# Fitting a minibinder to a bacterial CxxC-x17-CxxC domain

A proline in a surface loop, ringed by aromatic side chains from the starting binder, was the landmark of this site. It belonged to the target, a bacterial CxxC-x17-CxxC domain-containing protein, which also presented a cluster of arginines and an aromatic patch.

Target sequence: MYNDKNLICKECGEEFIFSAGEQEFYAERGFQNEPTRCKECRSKRDHSAKKELYDAVCAQCGQPTKVPFKPHLDKPVYCSNCFSNKK

Starting 68-residue minibinder: SLAFFYQAVEYLIDGGLEEMDQDDFIDYILFFEEEFKKRGLGKYEKERKRMIKLLIKEFKKVQARKAQ

Co-folded model of the target and the binder:
Amino acid sequence: MYNDKNLICKECGEEFIFSAGEQEFYAERGFQNEPTRCKECRSKRDHSAKKELYDAVCAQCGQPTKVPFKPHLDKPVYCSNCFSNKK
Amino acid sequence: SLAFFYQAVEYLIDGGLEEMDQDDFIDYILFFEEEFKKRGLGKYEKERKRMIKLLIKEFKKVQARKAQ
Repeated sequence: MYNDKNLICKECGEEFIFSAGEQEFYAERGFQNEPTRCKECRSKRDHSAKKELYDAVCAQCGQPTKVPFKPHLDKPVYCSNCFSNKK
Repeated sequence: SLAFFYQAVEYLIDGGLEEMDQDDFIDYILFFEEEFKKRGLGKYEKERKRMIKLLIKEFKKVQARKAQ
């Protein structure tokens, strides 16, 4: 049984709630560490795993496509069709 | 189509996971699940669960190497 828990954000020092539902989500997936940042600080991070779609150009056919990651690993990106046709 | 999500899995395993801490990864997993539902792919729940289990497994390997 999980109850809402107050944690301190290591980035800004503000209290935030680690809800019972989030705790269940963590436990179901085997995450043992609690969140370290509040939602506000987590949303301000600028990294390749940002929660949005990124525009890209398919390396095979040249068509525009959208991918759920920021391409920056010097790897080719493909549209769904071309990706499906590769191995 | 599932190809969109399989490419994401491949990208993350090939290096994208190295850039994430647990907060980042969990936020991405929630985004992944939301995108799955928005695209009307709820009938592929088994495949979604499989992809997420794989990502979690690989993320834990990456974190174990970093955390010592």

All structures and binding effects described here were predicted by computation, and none was measured in a laboratory.

The binder's first helix lay against that proline, target Pro68, and extended to target Phe83. A short acidic loop led into the second helix, which faced the target's basic cluster (Arg37, Arg42, Arg45) and aromatic patch (Phe25, Tyr26, Phe31). Each trial changed binder residues in the parent, meaning the best design up to that point.

## The helical binding face

Trial 1 changed Ala3 to Asn in the first helix, and Ile26 to Val and Tyr28 to Trp in the second. Ala3 had touched target Ser80, Ile26 the aromatic patch, and Tyr28 target Ala49 and Pro68. Predicted affinity rose, and all three changes were carried forward. Asn3 formed hydrogen bonds to target Ser84 and the Ser80 backbone, Val26 gave up target Phe25, and Trp28 kept the tyrosine's hydrogen bond to the Pro68 backbone. The new polar contacts or the larger ring may have helped, but this trial could not separate them.

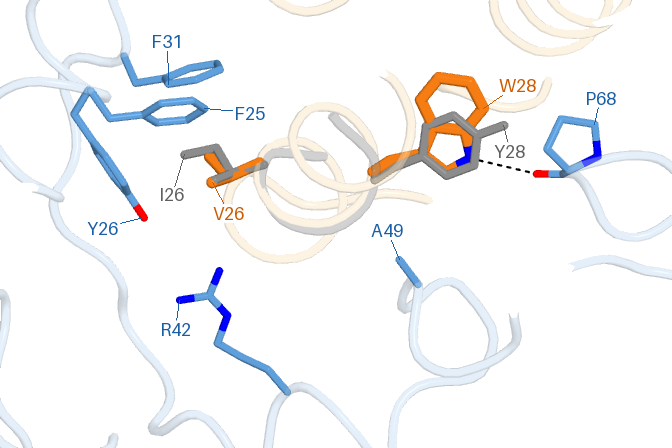
Ile26 to Val and Tyr28 to Trp, with old side chains in gray, new ones in orange, and target residues including Tyr26, Phe31 and Pro68 in blue. Dashes in these pictures mark polar contacts in a single prediction; the text counts only contacts that most of the models share.

Trial 2 changed Asp23 to Pro near the start of the second helix. The aspartate had hydrogen-bonded to the backbone of target Thr36 and Arg37 and formed a salt bridge with Arg37. The variant was predicted to bind worse. Proline still rested against target Pro35 and Arg42 but made none of those polar contacts, which probably explained the decline.

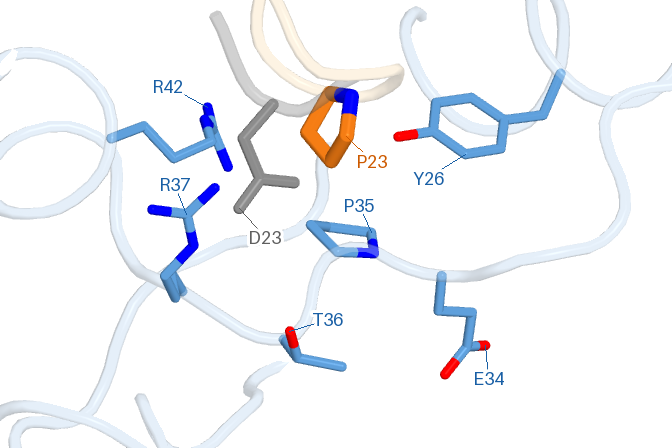
Asp23 to Pro, beside target Pro35, Thr36, Arg37 and Arg42.

Trial 3 combined Phe4 to Trp and Glu10 to Gln in the first helix with Ile56 to Val in the third. Phe4 had sat against target Leu53, Val67 and Pro68, Glu10 against target Phe83 and Lys86, and Ile56 against target Arg29. Predicted affinity was about unchanged, and the parent was kept. Trp4 and Val56 only grazed the target, while Gln10 lost the salt bridge to Lys86. The contacts did not explain why these losses were tolerated.

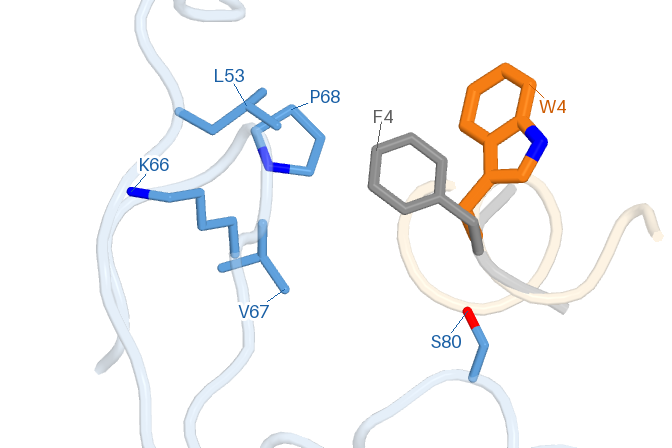
Phe4 to Trp, with target Leu53, Val67, Pro68 and Ser80.

## The connecting loop and its flanking helices

Trial 4 changed Gly16 to Glu in the binder's loop, where glycine had made no lasting contact with the target. This was predicted to strengthen binding greatly, and the variant became the parent. Glu16 lay against target His47 and hydrogen-bonded to it. A long side chain ending in a hydrogen-bond acceptor apparently put an unused position to work without displacing other contacts.

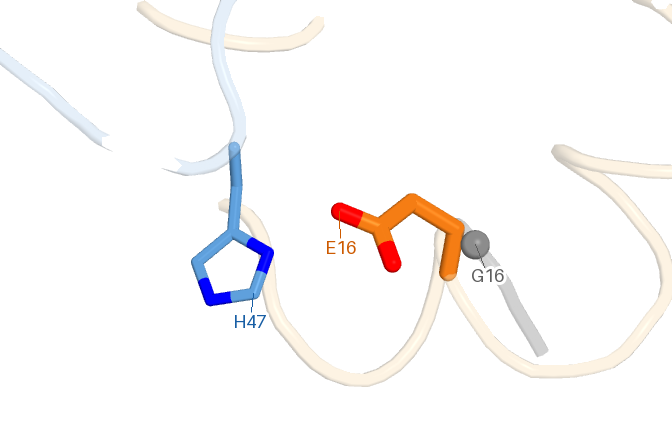
Gly16 to Glu, beside target His47.

Trial 5 changed Phe4 to Tyr on the nonpolar surface formed by target Leu53, Val67 and Pro68. Predicted affinity fell. Tyr4 lost Val67, and binder Asn3 lost its hydrogen bond to target Ser84. Since tryptophan had been tolerated in trial 3 despite leaving this surface, lost packing alone was an incomplete explanation. The cost may have come from accommodating a hydroxyl among nonpolar groups.

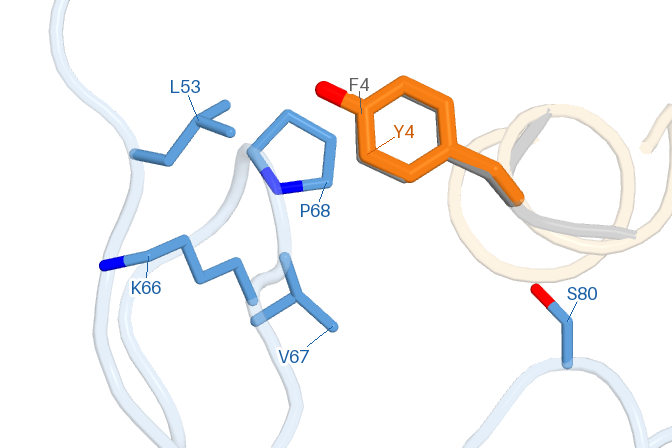
Phe4 to Tyr, with target Leu53, Val67 and Pro68.

Trial 6 changed Asp24 to Glu, Ile29 to Lys and Phe31 to Leu, all in the binder's second helix. Asp24 had paired with target Arg45 and touched His47, Ile29 had skimmed the aromatic patch, and binder Phe31 had covered target Ala49, Leu53 and Pro68. The design was predicted to bind far worse. Glu24 kept its salt bridge but left His47, Lys29 met target Phe25, and Leu31 reached only Ala49. Binder Asp23 also lost its salt bridge. Both reduced packing and a disturbed charge network could have contributed.

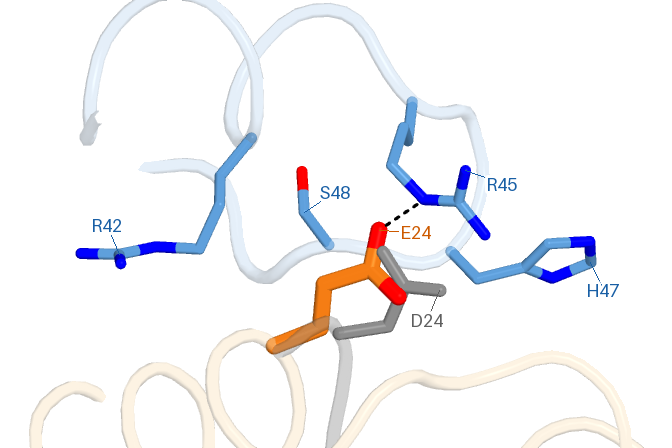
Asp24 to Glu, with target Arg45, His47 and Ser48.

Trial 7 brought together Phe4 to Glu, Asp24 to Gln and Val26 to Met. On the target, the old residues had contacted the Pro68 surface, Arg45 and His47, and Tyr26 and Phe31, respectively. Predicted affinity fell steeply, and the binder shifted position. Met26 added target Phe25, but Glu4 made only glancing contact and Gln24 formed no salt bridge. Placing a charge at a nonpolar surface while removing one beside an arginine was a plausible cause.

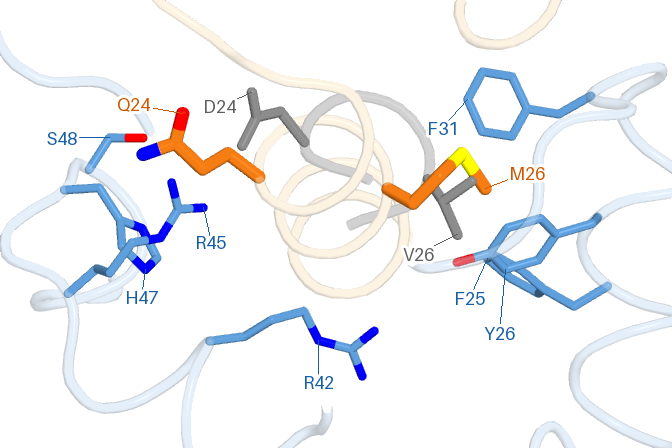
Val26 to Met and Asp24 to Gln, with target Phe25, Tyr26, Phe31, Arg45 and His47.

Trial 8 changed Glu16 to Phe, replacing the loop residue that hydrogen-bonded to target His47. The change was predicted to weaken binding. Phe16 still touched the histidine but could not form that bond, and a new one from binder Glu19 to His47 evidently did not compensate. Glutamate's polar end therefore seemed to matter beyond simply filling space.

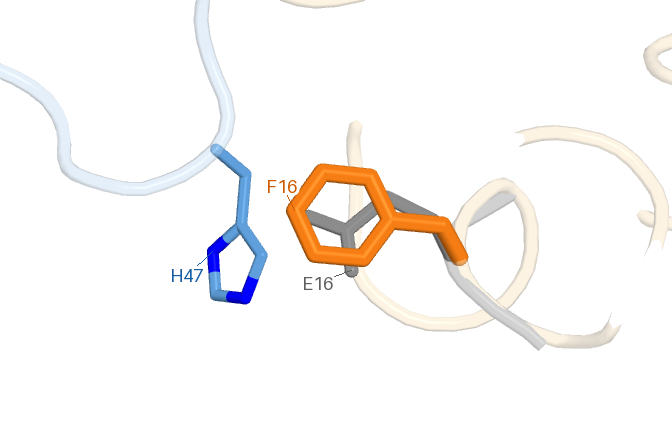
Glu16 to Phe, beside target His47.

## The second helix and the target's central loops

Trial 9 changed Trp28 to Phe. In this parent, the tryptophan spanned target Ser48, Ala49, Pro68 and Phe69 and hydrogen-bonded to the His47 backbone. The variant was predicted to bind far worse. Phe28 retained only Ala49, and binder Glu16 no longer lay against His47. The indole probably bridged two target loops through its breadth and its NH donor, both of which phenylalanine lacked.

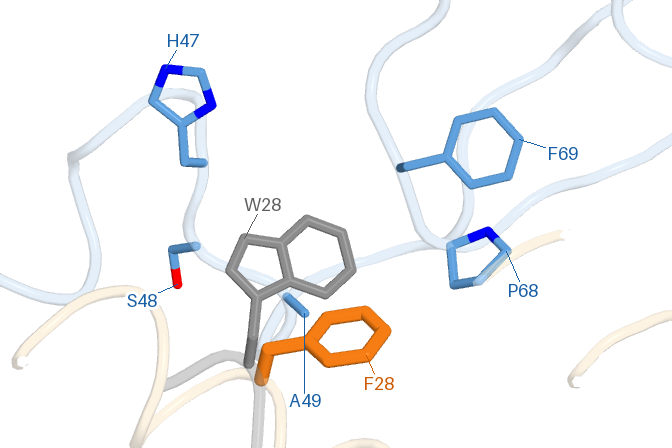
Trp28 to Phe, among target His47, Ser48, Ala49, Pro68 and Phe69.

Trial 10 changed Asp24 to Ala, removing the carboxylate that lay beside target Arg45 and His47. Predicted affinity fell sharply. Ala24 lost both partners and merely brushed target Arg37, while binder Glu16 lost its packing against His47. This single change suggested that Asp24 both supplied an important salt bridge and helped organize its neighbors.

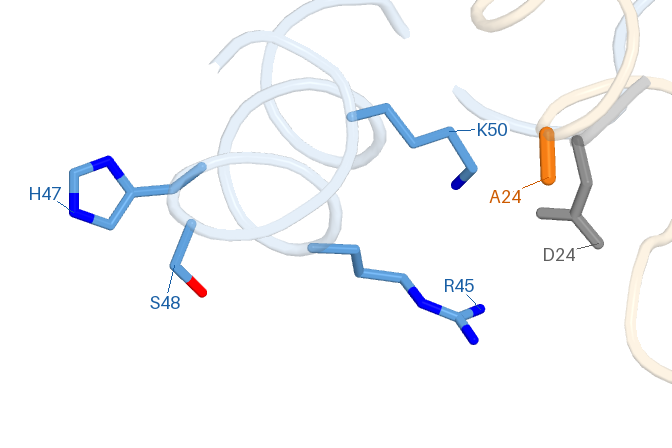
Asp24 to Ala, with target Arg45, His47 and Ser48.

Trial 11 combined Asn3 to Ala, Glu16 to Asp and Trp28 to Tyr. Asn3 had bonded to target Ser80 and Ser84, Glu16 had bonded to target His47, and Trp28 had bridged the His47 and Pro68 loops. Together the changes were predicted to weaken binding greatly. Ala3 lost its hydrogen bonds, the shorter Asp16 bonded to target His72 instead, and Tyr28 kept only Ala49 and a bond to the Pro68 backbone. Any of these could have contributed.

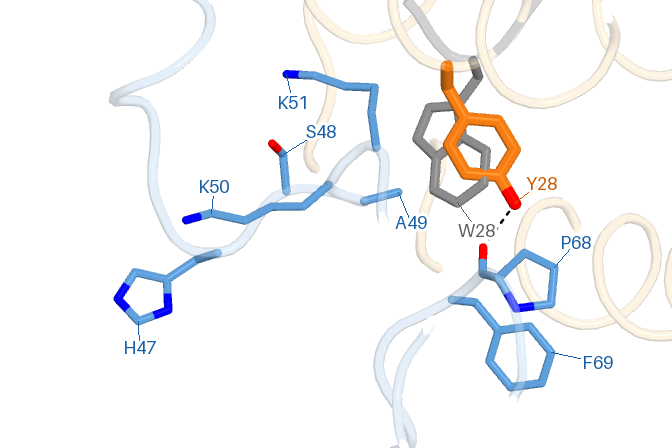
Trp28 to Tyr, with target His47, Ala49, Pro68 and Phe69.

Trial 12 changed Gln22 to Glu, Asp23 to Glu and Trp28 to Tyr. Gln22 had touched target Phe31 and Asn33, Asp23 had held target Thr36 and Arg37, and Trp28 had joined the two loops. The result was predicted to bind far worse. Both glutamates kept most of the earlier contacts, whereas Tyr28 made only a bond to the target Pro68 backbone and binder Glu16 let go of His47. This pointed toward the loss of tryptophan without isolating it.

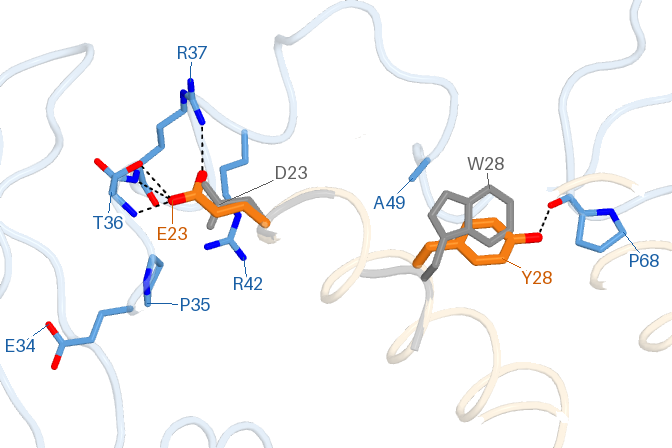
Asp23 to Glu and Trp28 to Tyr, with target Thr36, Arg37, Arg42 and Pro68.

## The outer patches and the basic cluster

Trial 13 changed Leu30 to Phe, where the second helix met target Phe25. Predicted affinity held about level, so the parent remained. Phe30 touched the same residue, suggesting that either nonpolar side chain sufficed.

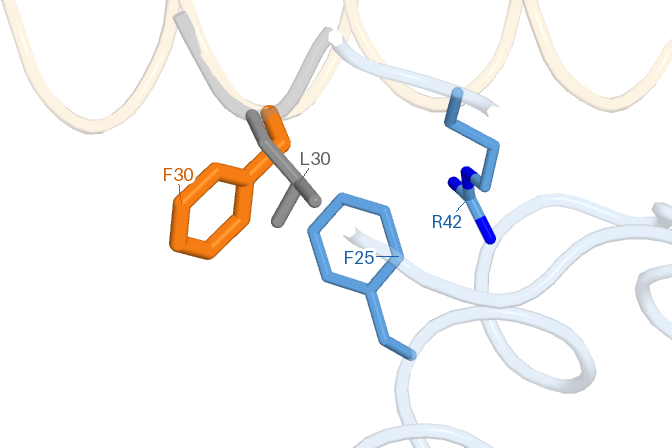
Leu30 to Phe, with target Phe25 and Arg42.

Trial 14 combined Asn3 to Ala, Phe4 to Tyr and Gln22 to Asp. Their target partners had been Ser80, Phe83 and Ser84 for Asn3, the Pro68 surface for Phe4, and Phe31 and Asn33 for Gln22. Predicted affinity fell a long way. Ala3 touched only Ser80, Tyr4 only Pro68, and Asp22 only Asn33, without the former backbone hydrogen bond. Tyr4 had been unfavorable alone, and the other losses probably added to its cost.

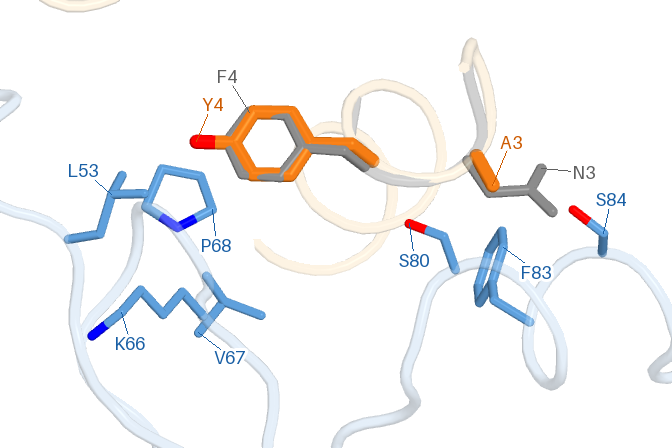
Phe4 to Tyr and Asn3 to Ala, with target Leu53, Pro68, Ser80, Phe83 and Ser84.

Trial 15 changed Glu10 to Tyr. The glutamate had rested on target Phe83 and formed a salt bridge with Lys86. The variant was predicted to bind worse. Tyr10 kept Phe83 and hydrogen-bonded to target Lys87, but the salt bridge disappeared, as did the bond from binder Asn3 to Ser84. Both had also been lost in trial 3 at no net cost, so the ring's bulk may have been the difficulty.

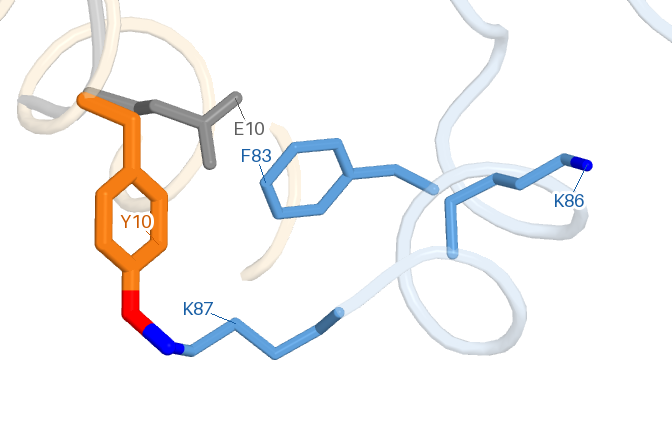
Glu10 to Tyr, beside target Phe83, Lys86 and Lys87.

Trial 16 changed Phe4 to Trp, Glu19 to Asp and Trp28 to Tyr. Phe4 had occupied the target's Pro68 surface, Glu19 in the loop had touched target His47, and Trp28 had contacted both regions. The combination was predicted to weaken binding greatly. Trp4 kept its packing this time and bonded to the target Lys66 backbone, but Asp19 made no stable contact, and neither Tyr28 nor binder Glu16 bonded to His47. Disruption around that histidine seemed the likeliest cause.

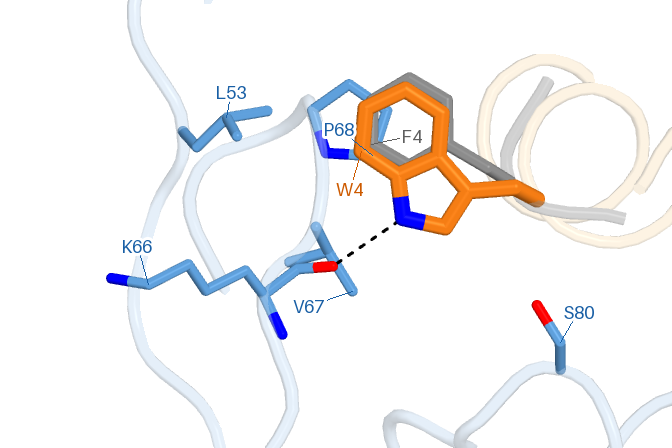
Phe4 to Trp, with target Leu53, Lys66, Val67 and Pro68.

Trial 17 changed Asp27 to Glu in the second helix. The aspartate had formed a salt bridge with target Arg42 and a hydrogen bond with Ser48. Predicted affinity rose, and the change was kept. Glu27 gave up Ser48 but lay against Arg42 while preserving the salt bridge. Its extra methylene probably allowed a closer fit to the arginine.

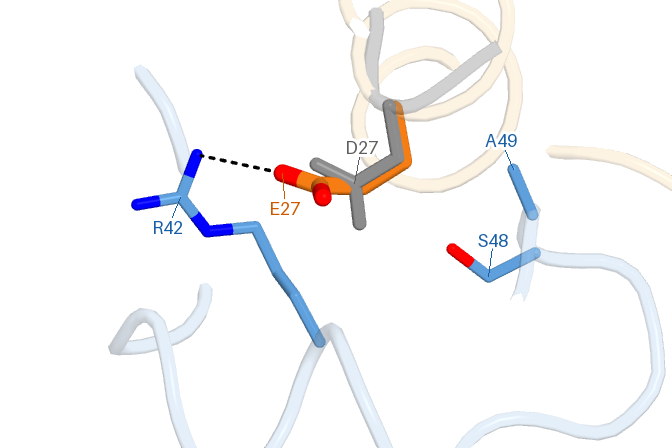
Asp27 to Glu, with target Arg42, Ser48 and Ala49.

## The whole interface

The best design came from trial 17 and was predicted to bind far better than the starting minibinder, with a confidently modelled interface. It carried Ala3 to Asn, Gly16 to Glu, Ile26 to Val, Asp27 to Glu and Tyr28 to Trp.

Final sequence: SLNFFYQAVEYLIDGELEEMDQDDFVEWILFFEEEFKKRGLGKYEKERKRMIKLLIKEFKKVQARKAQ

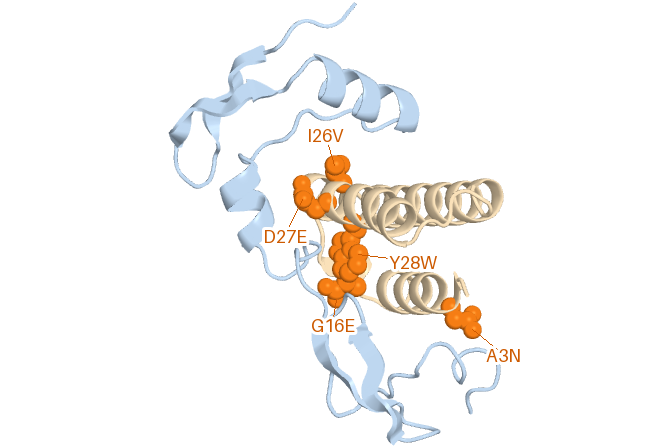
The final complex, with the target in pale blue, the binder in pale orange and side chains that differ from the start as orange spheres.

The predictions favored a binder that surrounded target His47, with glutamate at binder position 16, aspartate at 24 and tryptophan at 28 bridging to the Pro68 loop. They also favored acids matched to the target's arginines: Asp23 for Arg37, Asp24 for Arg45 and the longer Glu27 for Arg42. On the nonpolar surfaces, phenylalanine suited binder position 4, and either leucine or phenylalanine suited position 30. Support for binder Asn3, Gln22, Val26 and Phe31 was less direct, since they were changed only in combinations.

The predictions argued most strongly against a smaller ring at binder position 28 or removal of the carboxylate at 24. They also disfavored proline at 23, phenylalanine in place of Glu16, and tyrosine at 4 or 10.